# Fitting a helical minibinder to a HEAT repeat protein

Our target was a HEAT repeat domain-containing protein from Lysinibacillus sp. FJAT-14745: MFLKEDVHKAMQYKIDVNTPPLVLRKIYKKNDGYLPGMLDTLSSTDLTKLIKIHNGQTYEMALYQNIACHRNVTEEIHQLLLDNSQYEYGVANAVATSGKASIKILERLLKHSSEHVVEHAQLAIKYFKKDK

We began with this 88-residue minibinder: SKEELFELIYRVRKGLSEGKITQEFANKVLKAFQERLFLIESGKIKENPKIEKLIKKILKIYKENGPEIIKDEKFKELLIKLANMIRQ

A model of the two together, with the target as the first chain:
């Protein structure tokens, strides 16, 4: 078994376009759904590539949640995250709480089947309006 | 209340996405905040008056000082204090 400190240090490496799906799966399993941060300098194109490479499997939901809060996220990327995850609860919540979701995205989340996602979208709309 | 905890989560995530705090700091406090919100929403725990009082204090400071306060070390200490109280 790896030394716990050595595994945690290796998994502190920020996720980028070169992170293989098998590495993400290992990190996800070791951290029970927690992933390390992403490189701040990843472009919108890089984020799009990561979404397409990592095809919406369960461990990729945690990746999608990190992408939703990335400083270079766009409305198009938020929609791609939602589409590729089939509006999975965790991804939808991350988009709603990201602080960067457009009104258009938030209004689409009002149609979500989960009452908690809807409530979170309503609150996010409230804070969006307050911040203007 | 759960609305106030949600607002706090929203404000921390927005600070992260705007580069005002590190992902390491944000993840440290958000894990506790999101887990608690989930447990409250699922009916598995009830709100704690001591925790609610601290949430209200933090949000008041945020409102009074504006979003740049999230960079302030004393404000960050309050967020960590809240996260620690939640973990207990």

Let's look at the site. The binder's first helix lay across the target's Cys69, Thr97, Leu123 and Tyr127, flanked by acidic Glu119 and Asp131. Its second helix reached from the target's Gly37 loop to His116 and His120. Every structure and binding outcome here was computed rather than measured. Each mutant was built on, and compared with, the best design so far, our baseline.

## The middle of the site and its edges

We started with Arg13Leu. The binder's arginine touched the target's Cys69, Ala94 and Thr97, hydrogen-bonding to the last. Predicted binding after this mutation was about unchanged, and the baseline stayed. Leucine met the target's Cys69, Thr97 and Ser98, so nonpolar packing perhaps offset the lost hydrogen bond and a salt bridge lost nearby.

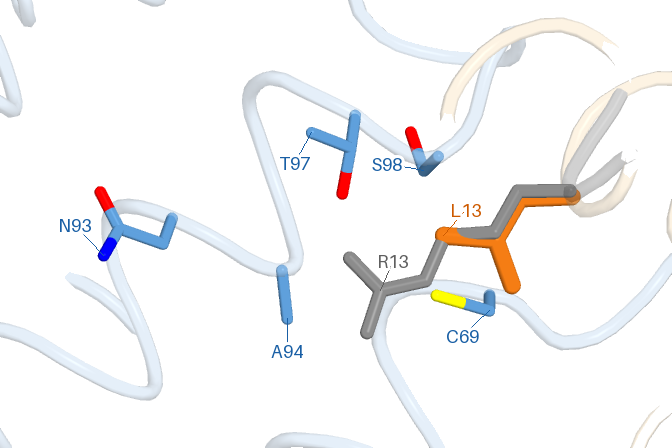
Arg13Leu, with the old side chain gray, the new one orange, and target residues including Cys69 and Thr97 blue. Here and below, any dashes link polar atoms that lie close in one sampled model; some don't hold up in repeat predictions, and the text doesn't count them.

Next came Tyr10Leu + Gln23Asn + Glu41Lys. On the target, the tyrosine touched Thr97, Gly99, Ala124 and Tyr127, the glutamine Gly37 and Met38, and the glutamate His116 and His120. The modelled grip loosened sharply. No reliable binding pose emerged, leaving the cause unresolved.

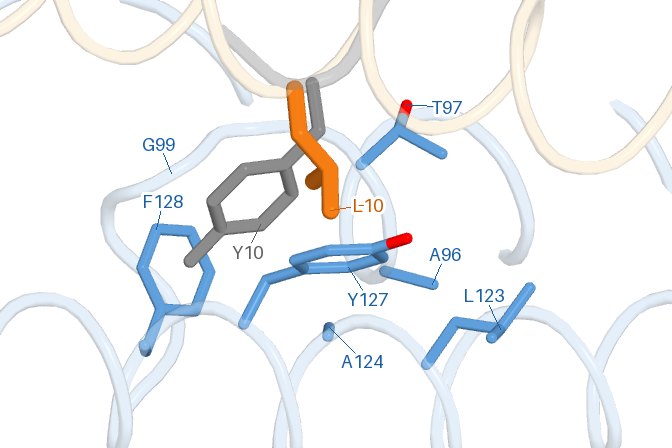
Tyr10Leu beside target Thr97, Ala124 and Tyr127.

Ser42Glu changed a second-helix serine with no consistent target contact. When it was introduced, the predicted complex was tighter, and this became our baseline. The glutamate only grazed target His116, but binder Asn27 gained a hydrogen bond to target Leu35's backbone, and binder Phe38 met target Tyr89. The helix may have settled better overall.

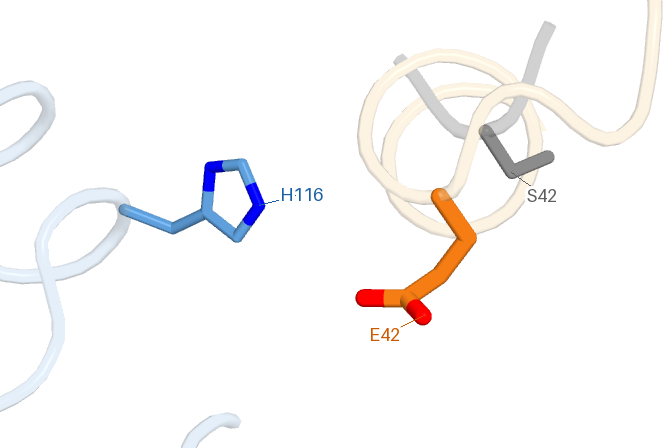
Ser42Glu beside target His116.

## Around the target's Tyr127 and Asp131

Glu7Phe + Leu16Ile + Leu30Phe replaced a glutamate hydrogen-bonded to target Tyr127, a leucine against target Cys69, and a leucine without a regular partner. Computed binding afterwards was greatly reduced. Phe7 still touched that tyrosine but could not hydrogen-bond, Ile16 lost its contact, and Phe30 merely brushed target Tyr34. Lost hydrogen bonds, here and along the second helix, probably contributed.

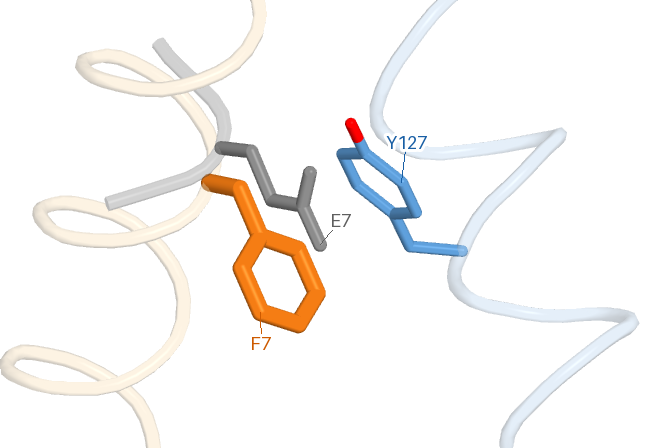
Glu7Phe beside target Tyr127.

Glu7Lys changed only that partner of target Tyr127. The predicted grip slackened greatly, with no dependable pose. Both replacements suggested that the carboxylate mattered, plausibly as an acceptor for the tyrosine's hydroxyl.

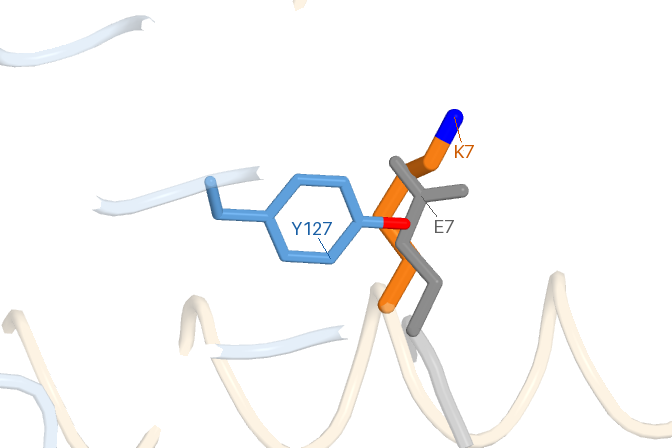
Glu7Lys beside target Tyr127.

Lys14Asn altered a binder lysine that touched target Gly99 and formed a salt bridge with target Asp131. With asparagine introduced, the modelled complex was much weaker. The glycine contact survived but the bridge vanished, presumably because asparagine lacked both reach and charge.

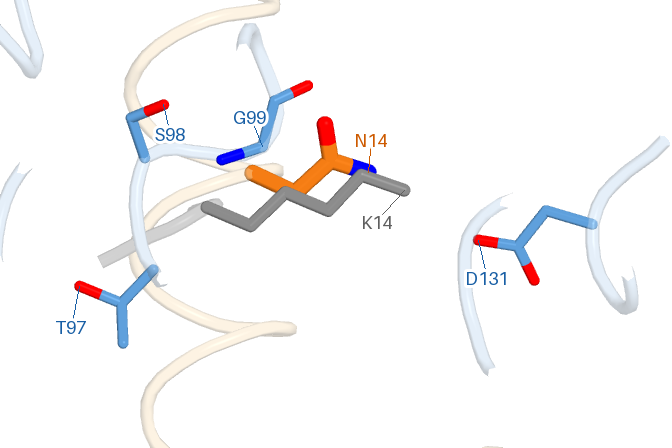
Lys14Asn beside target Gly99 and Asp131.

## Across both binder helices

In Lys31Ala + Glu41Phe + Glu42Lys, the original lysine paired with target Asp32, Glu41 hydrogen-bonded to target Tyr89 and His120, and Glu42 skimmed target His116. Predicted binding fell steeply, and the binder could not be placed reliably. Removing several polar contacts together may have unseated the second helix.

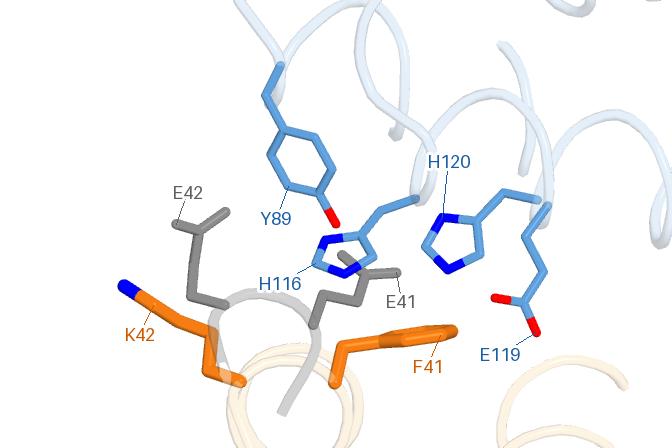
Glu41Phe + Glu42Lys beside target Tyr89, His116 and His120.

Then came Leu16His + Leu30Lys + Gln34Arg. Leu16 rested on target Cys69, Leu30 had no lasting contact, and Gln34 just reached target Asn93. The computed grip loosened severely. Arg34 gained a hydrogen bond to target Gln65, Lys30 found no partner, and His16 scarcely met target Cys69, which binder Ser17 also left. Poorer packing around that cysteine perhaps outweighed the gains.

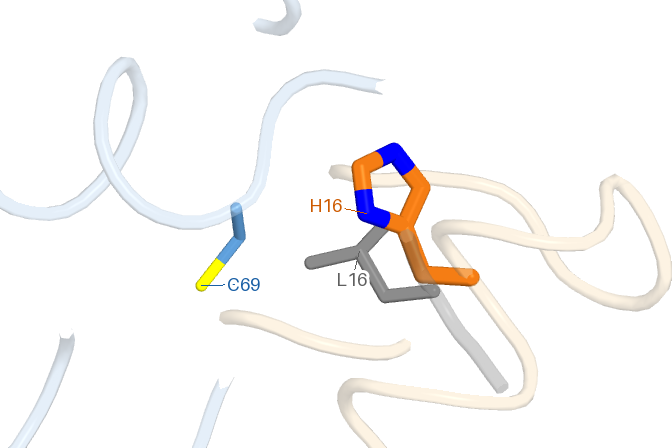
Leu16His beside target Cys69.

Tyr10Ile + Arg13Thr + Glu41Tyr changed two first-helix residues lying against target Thr97, plus the glutamate linking target Tyr89 and His120. With these introduced, the predicted complex was far weaker and had no trustworthy pose. Shorter, beta-branched side chains might have cost packing and helix stability, though no mutation was isolated.

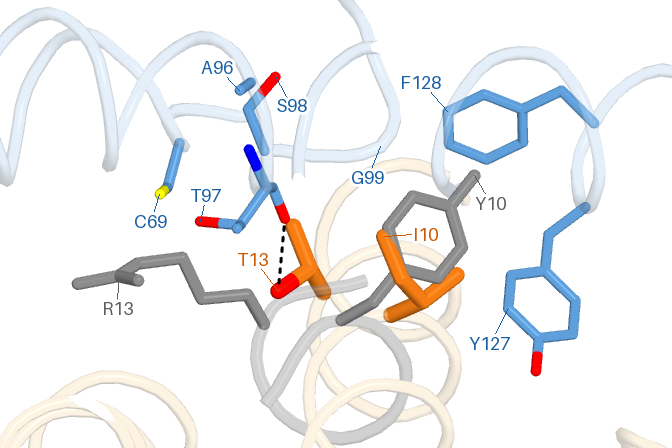
Tyr10Ile + Arg13Thr beside target Cys69, Thr97 and Tyr127.

In Ile9Leu + Glu35Lys + Glu47Pro, the isoleucine touched target Thr97, while the glutamates, in the second helix and a loop, made no sustained contact. Predicted binding improved, and all three mutations entered the baseline. Leu9 kept the threonine contact, and the other two stayed off the target. Hydrogen bonds appeared elsewhere, including binder Arg13 to target Asn93 and binder Gln34 to target Gly90's backbone. The mutated residues' own contacts did not explain the gain.

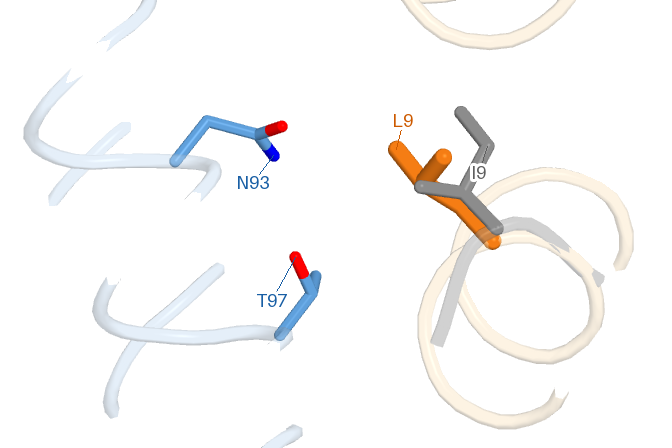
Ile9Leu beside target Asn93 and Thr97.

## The binder's connecting loop and the target's Tyr89

Next was Gly19Asp + Gln23Gly + Glu41Asn. The loop glycine brushed target Arg71, Gln23 hydrogen-bonded to target Asn66, and Glu41 engaged target Tyr89, His116 and His120. The expected grip loosened drastically, leaving no credible pose. Lost hydrogen bonds or altered backbone flexibility could have been responsible.

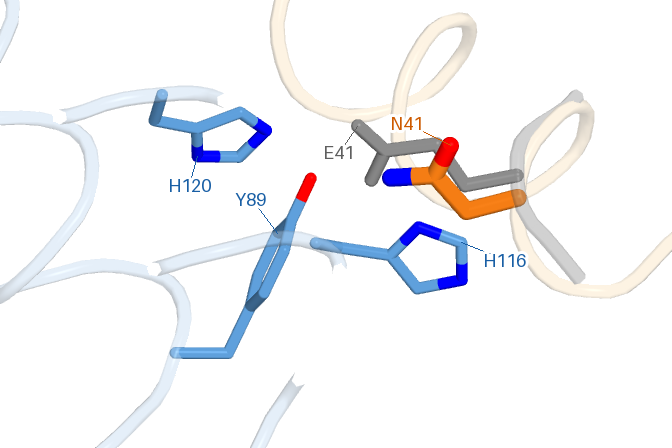
Glu41Asn, overlaid on the earlier design's pose, beside target Tyr89, His116 and His120.

Leu9Ile + Gly19Pro + Phe38Lys changed residues touching the target's Thr97, Arg71 and Tyr89, respectively. Once these were introduced, the computed complex was much weaker, its arrangement uncertain. Earlier baselines had tolerated Ile9, so suspicion fell more on the stiffened loop or the missing aromatic ring.

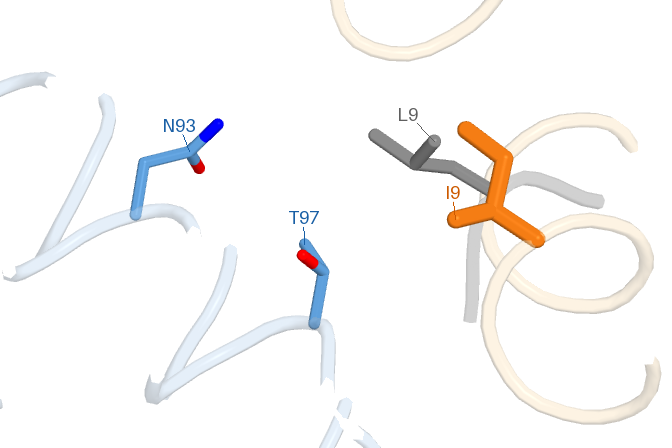
Leu9Ile beside target Asn93 and Thr97.

Leu16Asn + Phe38Glu + Glu41Lys replaced the leucine on target Cys69 and two partners of target Tyr89. Modelled binding afterwards dropped heavily, without a convincing pose. Polar replacements probably suited the packing positions poorly, although the charge reversal at binder position 41 could also have mattered.

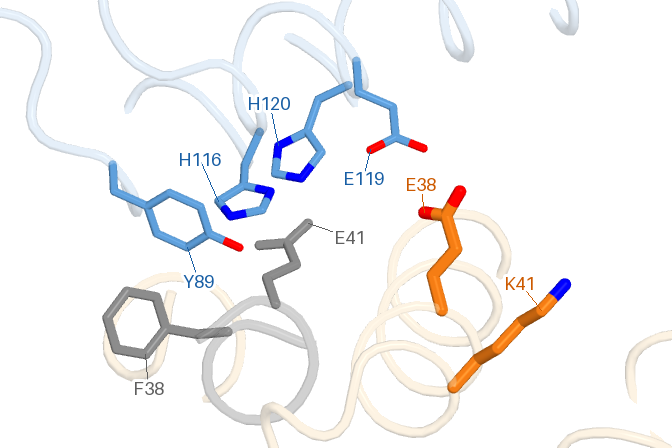
Phe38Glu + Glu41Lys, overlaid on the earlier design's pose, beside target Tyr89, His116, Glu119 and His120.

## Around the target's His120 and Thr97

Phe6Asn replaced a first-helix ring nestled among the target's Thr97, His120, Leu123 and Tyr127. The predicted grip became far looser. Asparagine retained only the leucine contact, and binder Leu16 and Ser17 came off target Cys69. A small polar side chain apparently could not fill this largely nonpolar space.

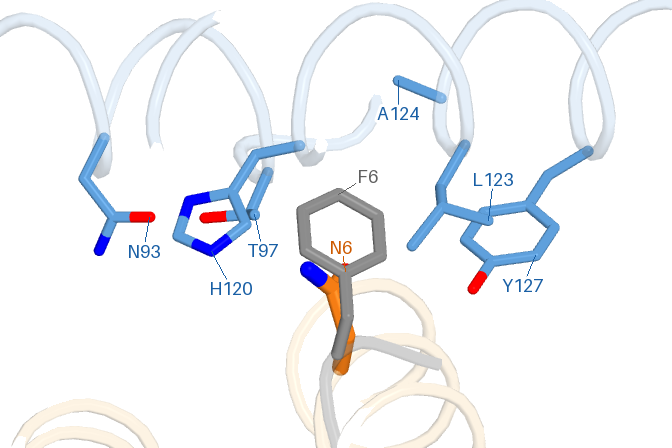
Phe6Asn among target Thr97, His120, Leu123 and Tyr127.

Phe6His + Lys14Ser + Asn27Val changed that same ring, the lysine paired with target Asp131, and an asparagine against target Tyr34. With these in place, the modelled complex was far weaker, and no pose was secure. Given the single mutants, a smaller, more polar ring and the missing charge were both plausible causes.

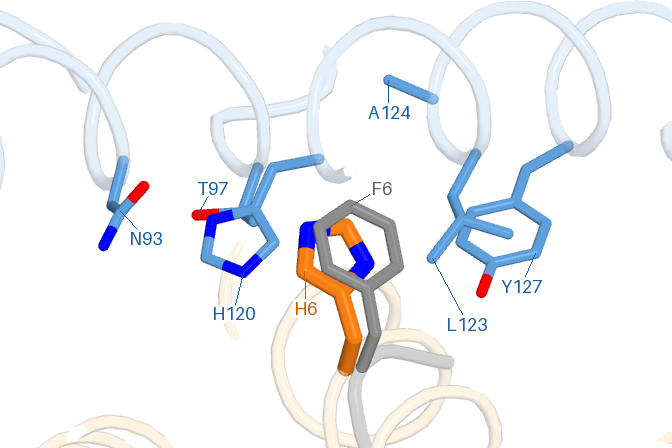
Phe6His among target Thr97, His120, Leu123 and Tyr127.

Phe6Trp + Leu16Ile + Gln23Leu again changed the ring, along with the leucine on target Cys69 and the glutamine touching target Tyr34, Leu39 and Asn66. Computed binding improved, and this mutant became the baseline. Trp6 kept the ring's contacts and took over target Ala124 from binder Tyr10, which now hydrogen-bonded to target Asp131. Ile16 held the cysteine, and Leu23 lay against target Gly37, Met38 and Asn66. Binder Glu3 and Glu7 also gained hydrogen bonds to target Tyr127. Fuller packing probably helped, but no single mutation could claim the credit.

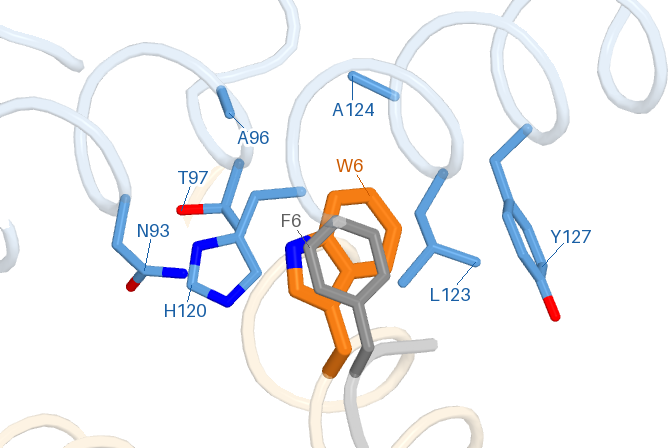
Phe6Trp among target Thr97, His120, Leu123, Ala124 and Tyr127.

In Arg13Phe + Gln34Glu + Glu41Lys, the arginine hydrogen-bonded to target Asn93 and Thr97, the glutamine touched that asparagine, and Glu41 bonded to target Tyr89 and His120. The predicted grip weakened greatly, with no reliable placement. Since leucine had been tolerated at binder position 13, losing arginine alone seemed an incomplete explanation.

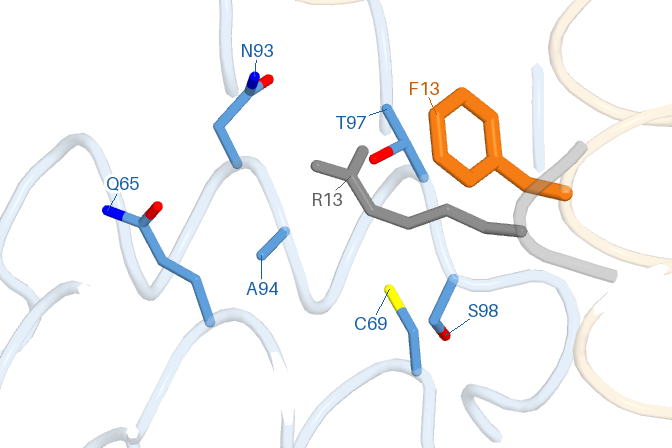
Arg13Phe beside target Cys69, Asn93 and Thr97.

Lys2Tyr replaced a first-helix lysine salt-bridged to target Glu119. When it was introduced, the computed complex was much weaker. Tyrosine leaned on that glutamate and hydrogen-bonded to target His120, while binder Tyr10 lost its bond to target Asp131. The new contacts apparently could not replace the charge pair.

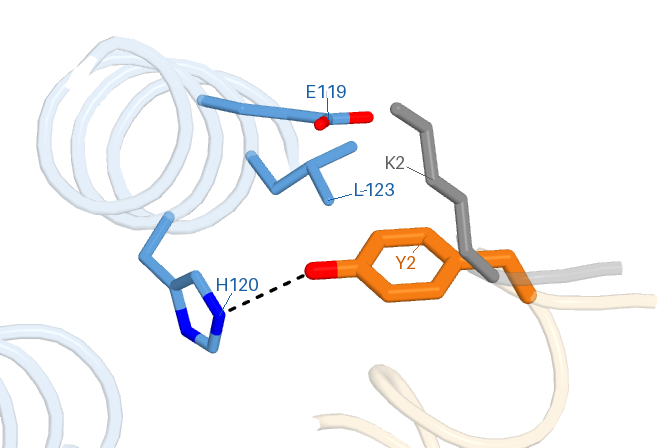
Lys2Tyr beside target Glu119, His120 and Leu123.

## The whole interface

The best design carried Phe6Trp + Ile9Leu + Leu16Ile + Gln23Leu + Glu35Lys + Ser42Glu + Glu47Pro and was predicted to bind far better than the start.

Its sequence was: SKEELWELLYRVRKGISEGKITLEFANKVLKAFQKRLFLIEEGKIKPNPKIEKLIKKILKIYKENGPEIIKDEKFKELLIKLANMIRQ

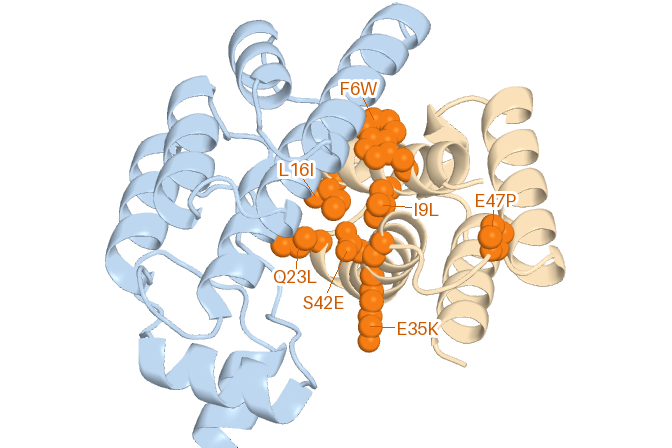
The final complex, with the target pale blue, the binder pale orange, and side chains differing from the start as orange spheres.

So what did this target want? On the binder's first helix, the predictions favored a large aromatic at position 6, lysines at 2 and 14 facing target Glu119 and Asp131, and glutamate at 7 beside target Tyr127. Single mutants supported each of these choices, as well as glutamate at 42 on the second helix. Position 13 accepted arginine or leucine.

With less certainty, because mutations came together, they favored aliphatic side chains at binder positions 9, 16 and 23, aromatics at 10 and 38, and glutamate at 41, bridging target Tyr89 and His120. Every mutant lacking that glutamate lost a reliable pose, though it was never changed alone.

Above all, the predictions favored designs that avoided a small polar residue at binder position 6, a positive charge at 7, and the loss of either flanking lysine's salt bridge.